Mutating a nanobody against a bacterial gamma-glutamylcyclotransferase

The target is a bacterial gamma-glutamylcyclotransferase: MAMALVFQYGSNCLESQINSKDRLCGDAKFIEIAETVDDFVLAFDVWSTGRQCAASDILSSPGVKVWGVLYDVPDFLIERKTAAAQNRKSLDAIEGEGTNYKRETIDVRQHSGPIVKALTYRVRNPKPDLHTSLEYVGYIVDGLRERGVREDYIAQVKNLAATNNPAIATQVQEL

The starting nanobody, numbered sequentially like the target: EVQLVESGGGLVQAGGSLRLSCVASGITKLKYTMAWYRQPPGNERDWVATILGTEAYYADSVKGRFTVSRDNAKNTLYLQMNSLEPEDTATYYCWDVQYKIWGQGTLVTVSS

Here is the predicted structure of the unmutated complex.
């Protein structure tokens, strides 16, 4: 079965999110934690109707890196047409490719050292005045923790969320 | 509406110091991720530093000599520049990563 590498930095860092019954149904295989080779910063700049909050993005930003989770995903599950031919929902559909997000290829450095090319999803039209939610950020934090990402990066994620949405600032620090 | 205004530039001798300020004006607060760039005469803009809240990252050419900081109560980003060298001569700009806006810049000239 042909496989594609996919880098996730948002709620899909949590395996139960990406592999839920209405998503990839257990077919996303965890490979390793990884960081972006190019410089990006995590942002919350697109409205998710399903989440009812601002969802995550990565924006070009010199001097900083994003950590996330590298998955191996059956190639037929990436695009809508090939997934639909197998009566499955595609990752493109899950991520809203074509509307909110665009599938791109980026370089990531696996924690073990090697650089690989991976698919990822970046926001097409970032909006700077949207607010994320405690629940959504909780999925990111839980996903990063279950895979052992350093707590100093997780603290950065919490601080970014607290600044983005002052209404959750105290609670997000307790995650 | 959203506007960034740099100040504090001027003429300084090599080895000297300057502190630059970048004030966010209007109702918009200084965002969590801000950066400093510089444009030497006749060259492209070069990255200088990025700040994530209070955590700062620097280009190798300025590491140890420059310090970025912020005062959120004053909506102001600072760049403290020490041990200035003639190659630090440039127009310095602050950059808001999220709004993707530049300030108008402040000129720093370092004489030998």

All structures and binding outcomes here are computed predictions, not measurements.

How does Y57L, in the binder's CDR2, change predicted affinity for the target? It probably lowers it, so the starting design stays. Neither the tyrosine nor the smaller, aliphatic leucine gives a reliable placement on the target, so no contacts can explain the drop.

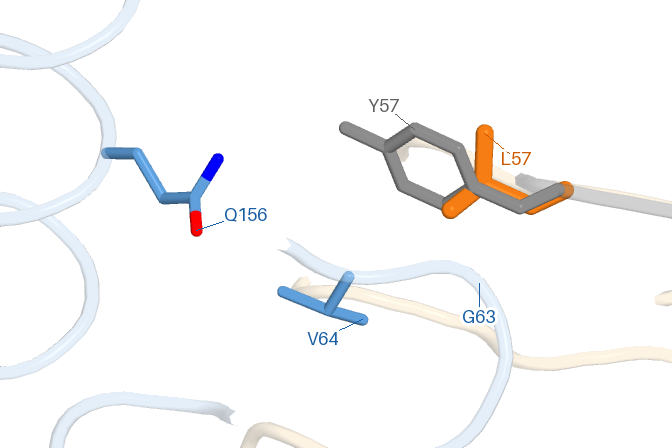
Y57L near target G63, V64 and Q156, with the old side chain gray, the new one orange and target residues blue. Each close-up shows one of several predicted models, with close polar atoms joined by dashes; the description keeps to bonds found in a majority of the models.

Is A35L, in CDR1, predicted to be beneficial, detrimental or neutral? Neutral, and it is not kept. The leucine rests against P62 in a target loop, whereas the alanine design has no settled position. This nonpolar contact seems to bring no net advantage.

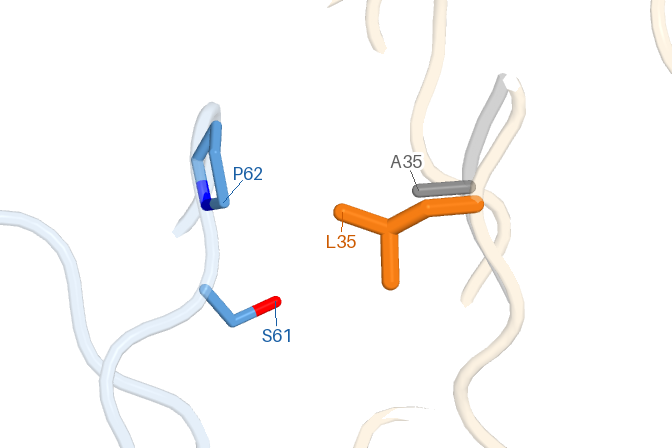
A35L beside target S61 and P62.

Is the Y57R variant's predicted binding stronger or weaker? Much stronger, and it becomes the best design so far. The binder now docks convincingly, with R57 lying against target G63 and hydrogen bonding to its backbone. Glycine leaves its backbone exposed, which may suit a flexible, polar neighbor better than a bulky ring.

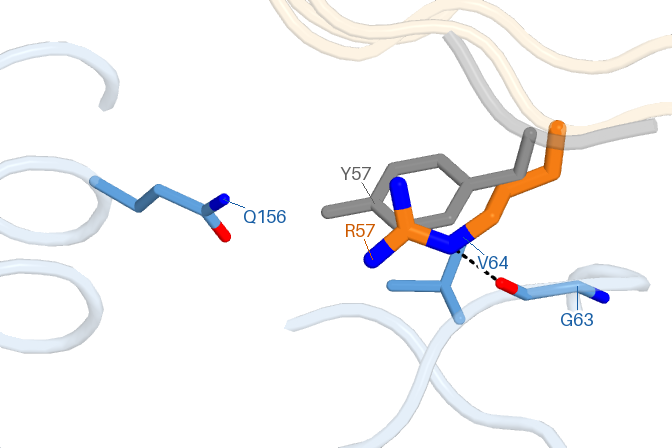
Y57R with target G63, V64 and Q156.

Is predicted binding preserved when M34N is added in CDR1? Preserved and improved, so the mutation is carried forward. Neither methionine nor asparagine makes lasting contact with the target, but the binder shifts. Its framework residue Y37 now meets target P62, and its L52 meets target V41 and Q156. Meanwhile binder K31 loses a hydrogen bond to the backbone of target P128, and binder Y32 leaves target N159 and L160. The effect is probably indirect, perhaps through the shape of CDR1.

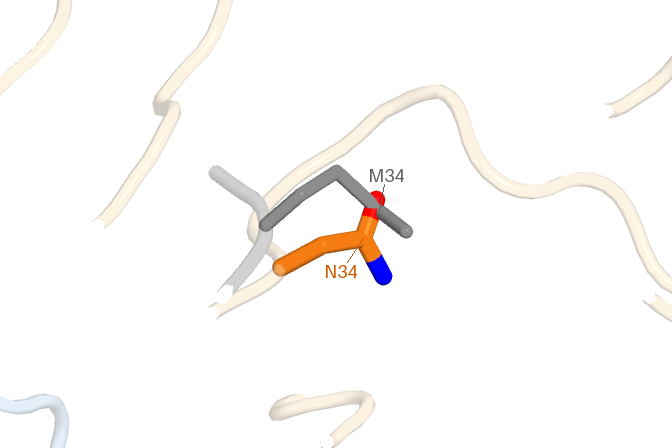
M34N, with no target residue close enough to be drawn.

How does T33Y, in CDR1, change predicted affinity? It probably lowers it sharply, and is discarded. Threonine lies against V41 on a target strand, while tyrosine also reaches A43 and L160 and hydrogen bonds to the L42 backbone. Binder Y32 and R57 gain hydrogen bonds to target N164 and Q156, but binder L52 and E55 lose their hold on Q156. Despite the new contacts, the ring may be too large to let the surfaces sit well together.

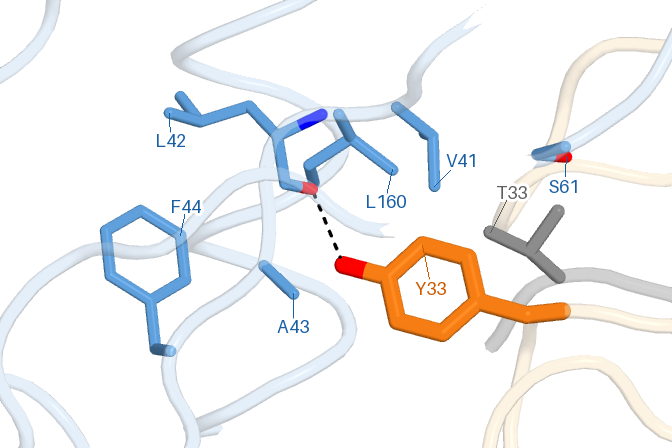
T33Y among target V41, L42, A43, F44, S61 and L160.

Which label fits the predicted effect of Y32W in CDR1: beneficial, detrimental or neutral? Detrimental, so tyrosine stays. Both rings sit against T163 and N164 on a target helix, so the contacts leave the loss unexplained. Tryptophan's extra bulk finds no new partner.

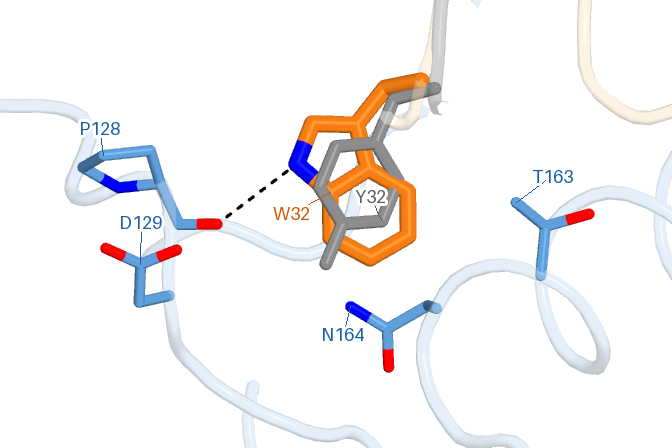
Y32W near target P128, D129, T163 and N164.

Does R57I make predicted binding stronger or weaker? Far weaker, and arginine is retained. Arginine lies against target G63, but with isoleucine the binder no longer has a dependable placement. Together with the tyrosine and leucine results, this suggests that bulky hydrophobic side chains fit poorly by this loop.

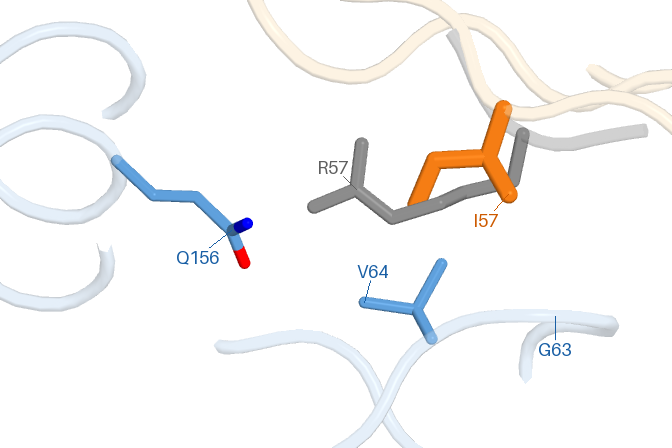
R57I near target G63, V64 and Q156.

Is predicted binding preserved in the CDR2 variant E55Y? No, it is reduced, and glutamate stays. Glutamate touches Q156 on the target helix, while tyrosine spans Q156 and N159. Hydrogen bonds also appear from the binder's T54 backbone to target N159 and from its R57 to target Q156. These gains don't explain the decline, though a carboxylate may simply suit this polar patch better.

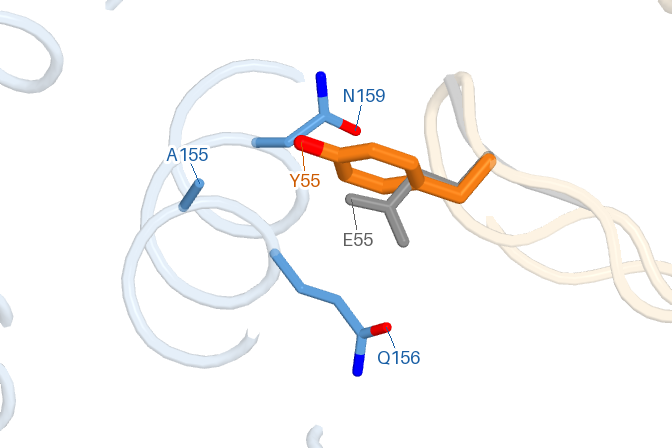
E55Y beside target A155, Q156 and N159.

What does G53P, in CDR2, do to predicted affinity? It probably raises it, and joins the best design so far. Glycine only grazes target L160 and T163, whereas the proline ring settles against them. Binder T54 gains contact with target N159, although binder L52 leaves target V41. Proline plausibly both fills space against the helix and stiffens the loop.

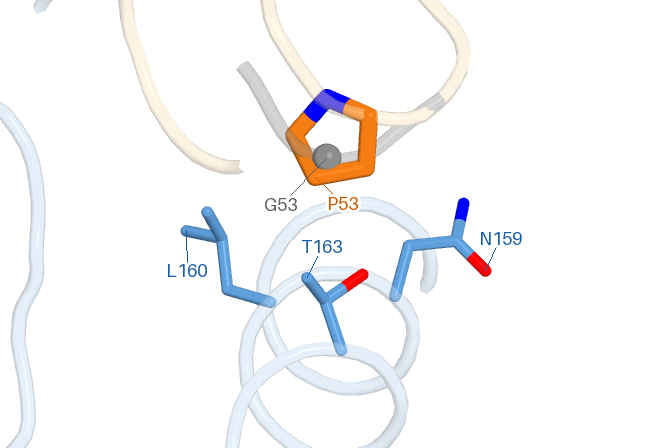
G53P facing target N159, L160 and T163.

With P53 in place, is T33Y predicted to be beneficial, detrimental or neutral? Strongly detrimental, and again it is dropped. Threonine now only brushes target V41 and S61, while tyrosine presses on V41, L59 and L160. Failure in both backgrounds suggests that this site cannot comfortably house an aromatic ring.

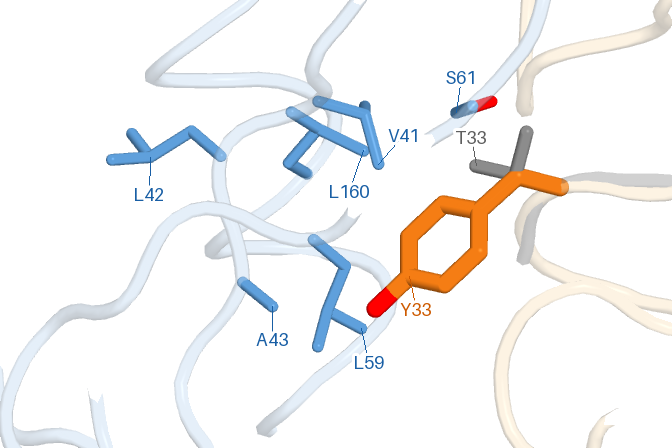
T33Y among target V41, L42, A43, L59, S61 and L160.

Which word fits the P53T variant's predicted binding, stronger or weaker? Weaker, by a wide margin, so proline remains. Threonine keeps proline's contacts with target L160 and T163. Binder T54 loses target N159, and binder Y99 in CDR3 gains a hydrogen bond to target D129. Reaching the same partners is apparently not enough, which points to proline's influence on loop shape.

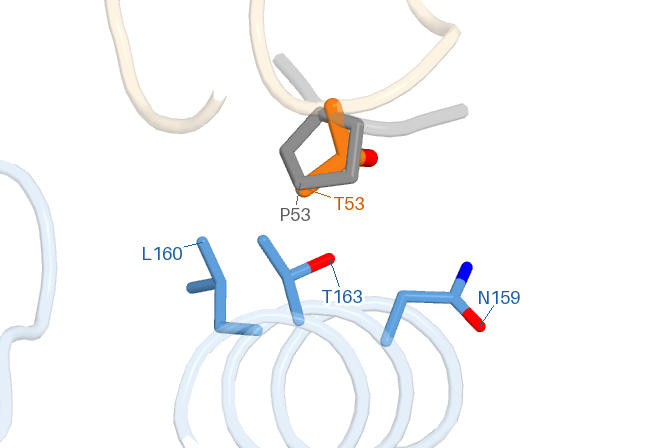
P53T facing target N159, L160 and T163.

Does predicted binding survive T33V? It survives and improves, making this the best design so far. Threonine skims target V41 and S61, while valine nestles against V41, and binder Y99 gains a hydrogen bond to target D129. Valine keeps threonine's shape but has a methyl in place of the hydroxyl, which likely suits its nonpolar neighbor.

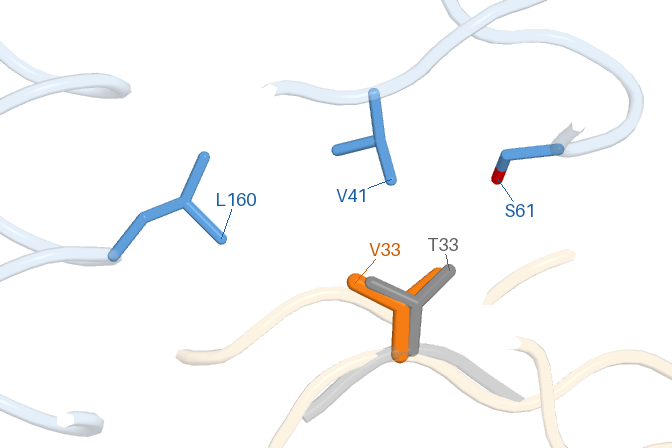
T33V near target V41, S61 and L160.

How does T54D, in CDR2, change predicted affinity? It probably leaves it about unchanged, and threonine is kept. Both residues touch target N159 and hydrogen bond to it. Either short polar side chain seems able to serve that amide, with no evident benefit from the charge.

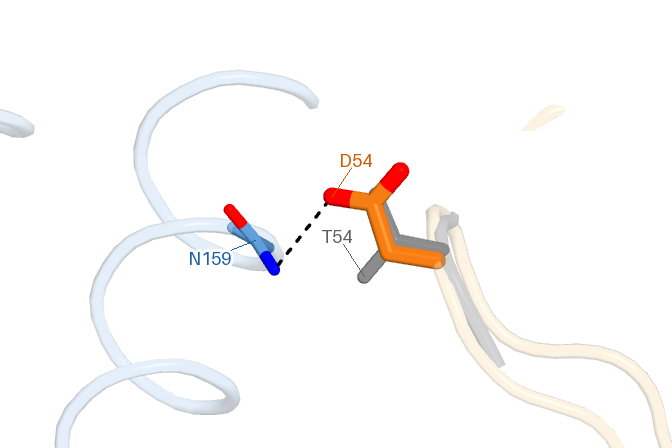
T54D beside target N159.

Would the predictions call P53V beneficial, detrimental or neutral? Severely detrimental, so it is set aside. Proline touches target N159, L160 and T163, but valine loses L160. Valine and threonine both branch close to the backbone, and may strain a turn that glycine tolerates and proline supports.

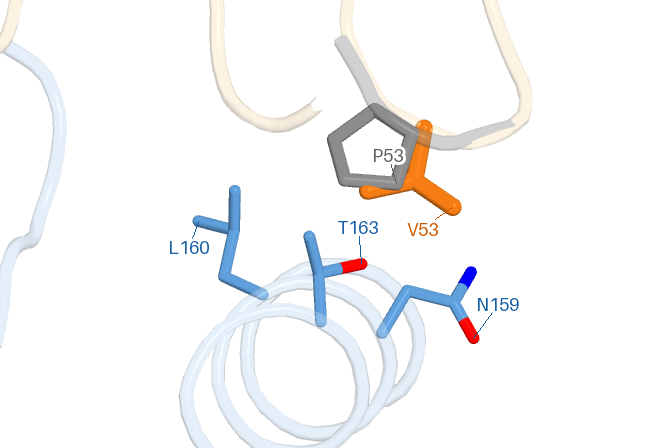
P53V facing target N159, L160 and T163.

Is predicted binding stronger or weaker with V33L? Much weaker, so valine stays. Leucine still touches target V41, but binder L52 parts from target Q156, and binder Q98 in CDR3 from target P128. Like tyrosine, the longer side chain may prop the surfaces apart.

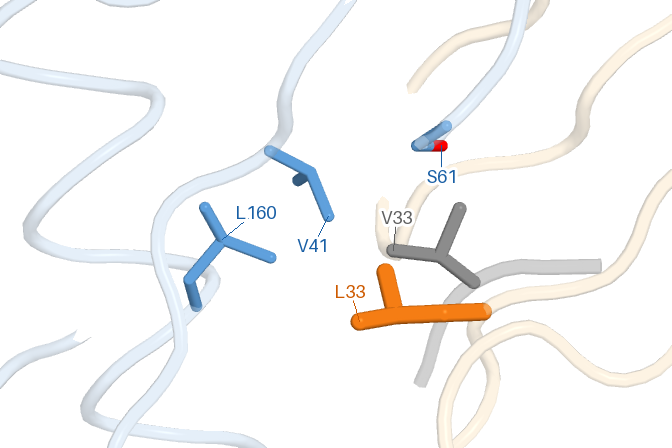
V33L near target V41, S61 and L160.

Is predicted binding preserved in the R57A variant? Yes, essentially, though the mutation is not adopted. By now arginine only grazes target G63 and Q156, and alanine sits against G63. Arginine's early hydrogen bond is thus dispensable in this background, and much of its benefit may have come from removing tyrosine.

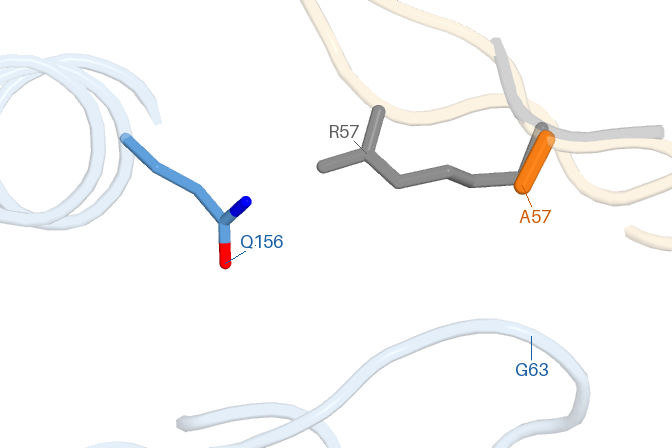
R57A near target G63 and Q156.

The best design overall carries T33V/M34N/G53P/Y57R. It has a confidently modelled interface and is predicted to bind far better than the starting nanobody.

Its sequence is: EVQLVESGGGLVQAGGSLRLSCVASGITKLKYVNAWYRQPPGNERDWVATILPTEARYADSVKGRFTVSRDNAKNTLYLQMNSLEPEDTATYYCWDVQYKIWGQGTLVTVSS

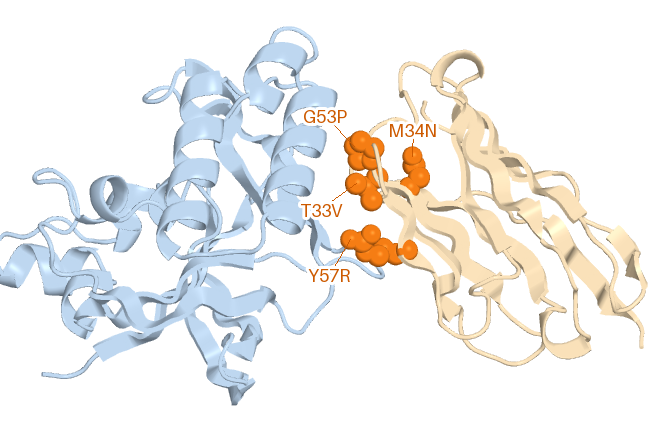
The whole final complex, with the target pale blue, the binder pale orange and side chains that differ from the start as orange spheres.

The predictions favor a binder that fits closely against the target's helix from Q156 to T163 and the strand beside it. At the helix, they favor proline at binder position 53 against N159, L160 and T163, a short polar residue at 54 to hydrogen bond with N159, and glutamate at 55 to do so with Q156. At the strand, they favor a compact nonpolar valine at binder position 33 against V41. Tyrosine suits binder position 32, where it hydrogen bonds to the L42 backbone and touches A43, L160 and T163. Asparagine is preferred to methionine at 34, apparently indirectly.

Other modelled contacts complete the interface, though most went untested. Binder A35, Y37 and W47 surround target P62, and binder T50 hydrogen bonds to its backbone. Binder L52 meets target V64 and Q156, and binder K31 meets target T163. In CDR3, V97 covers target L59 and S61, while Q98 and Y99 lie against target P128 and Y99 hydrogen bonds to target D129.

Binder position 57, near target G63, accepts arginine or, in the final background, alanine, but the predictions disfavor tyrosine, leucine and isoleucine there. They also argue against leucine or tyrosine at 33, threonine or valine at 53, tryptophan at 32 and tyrosine at 55. On this surface they reward side chains that fit over larger ones that merely touch more.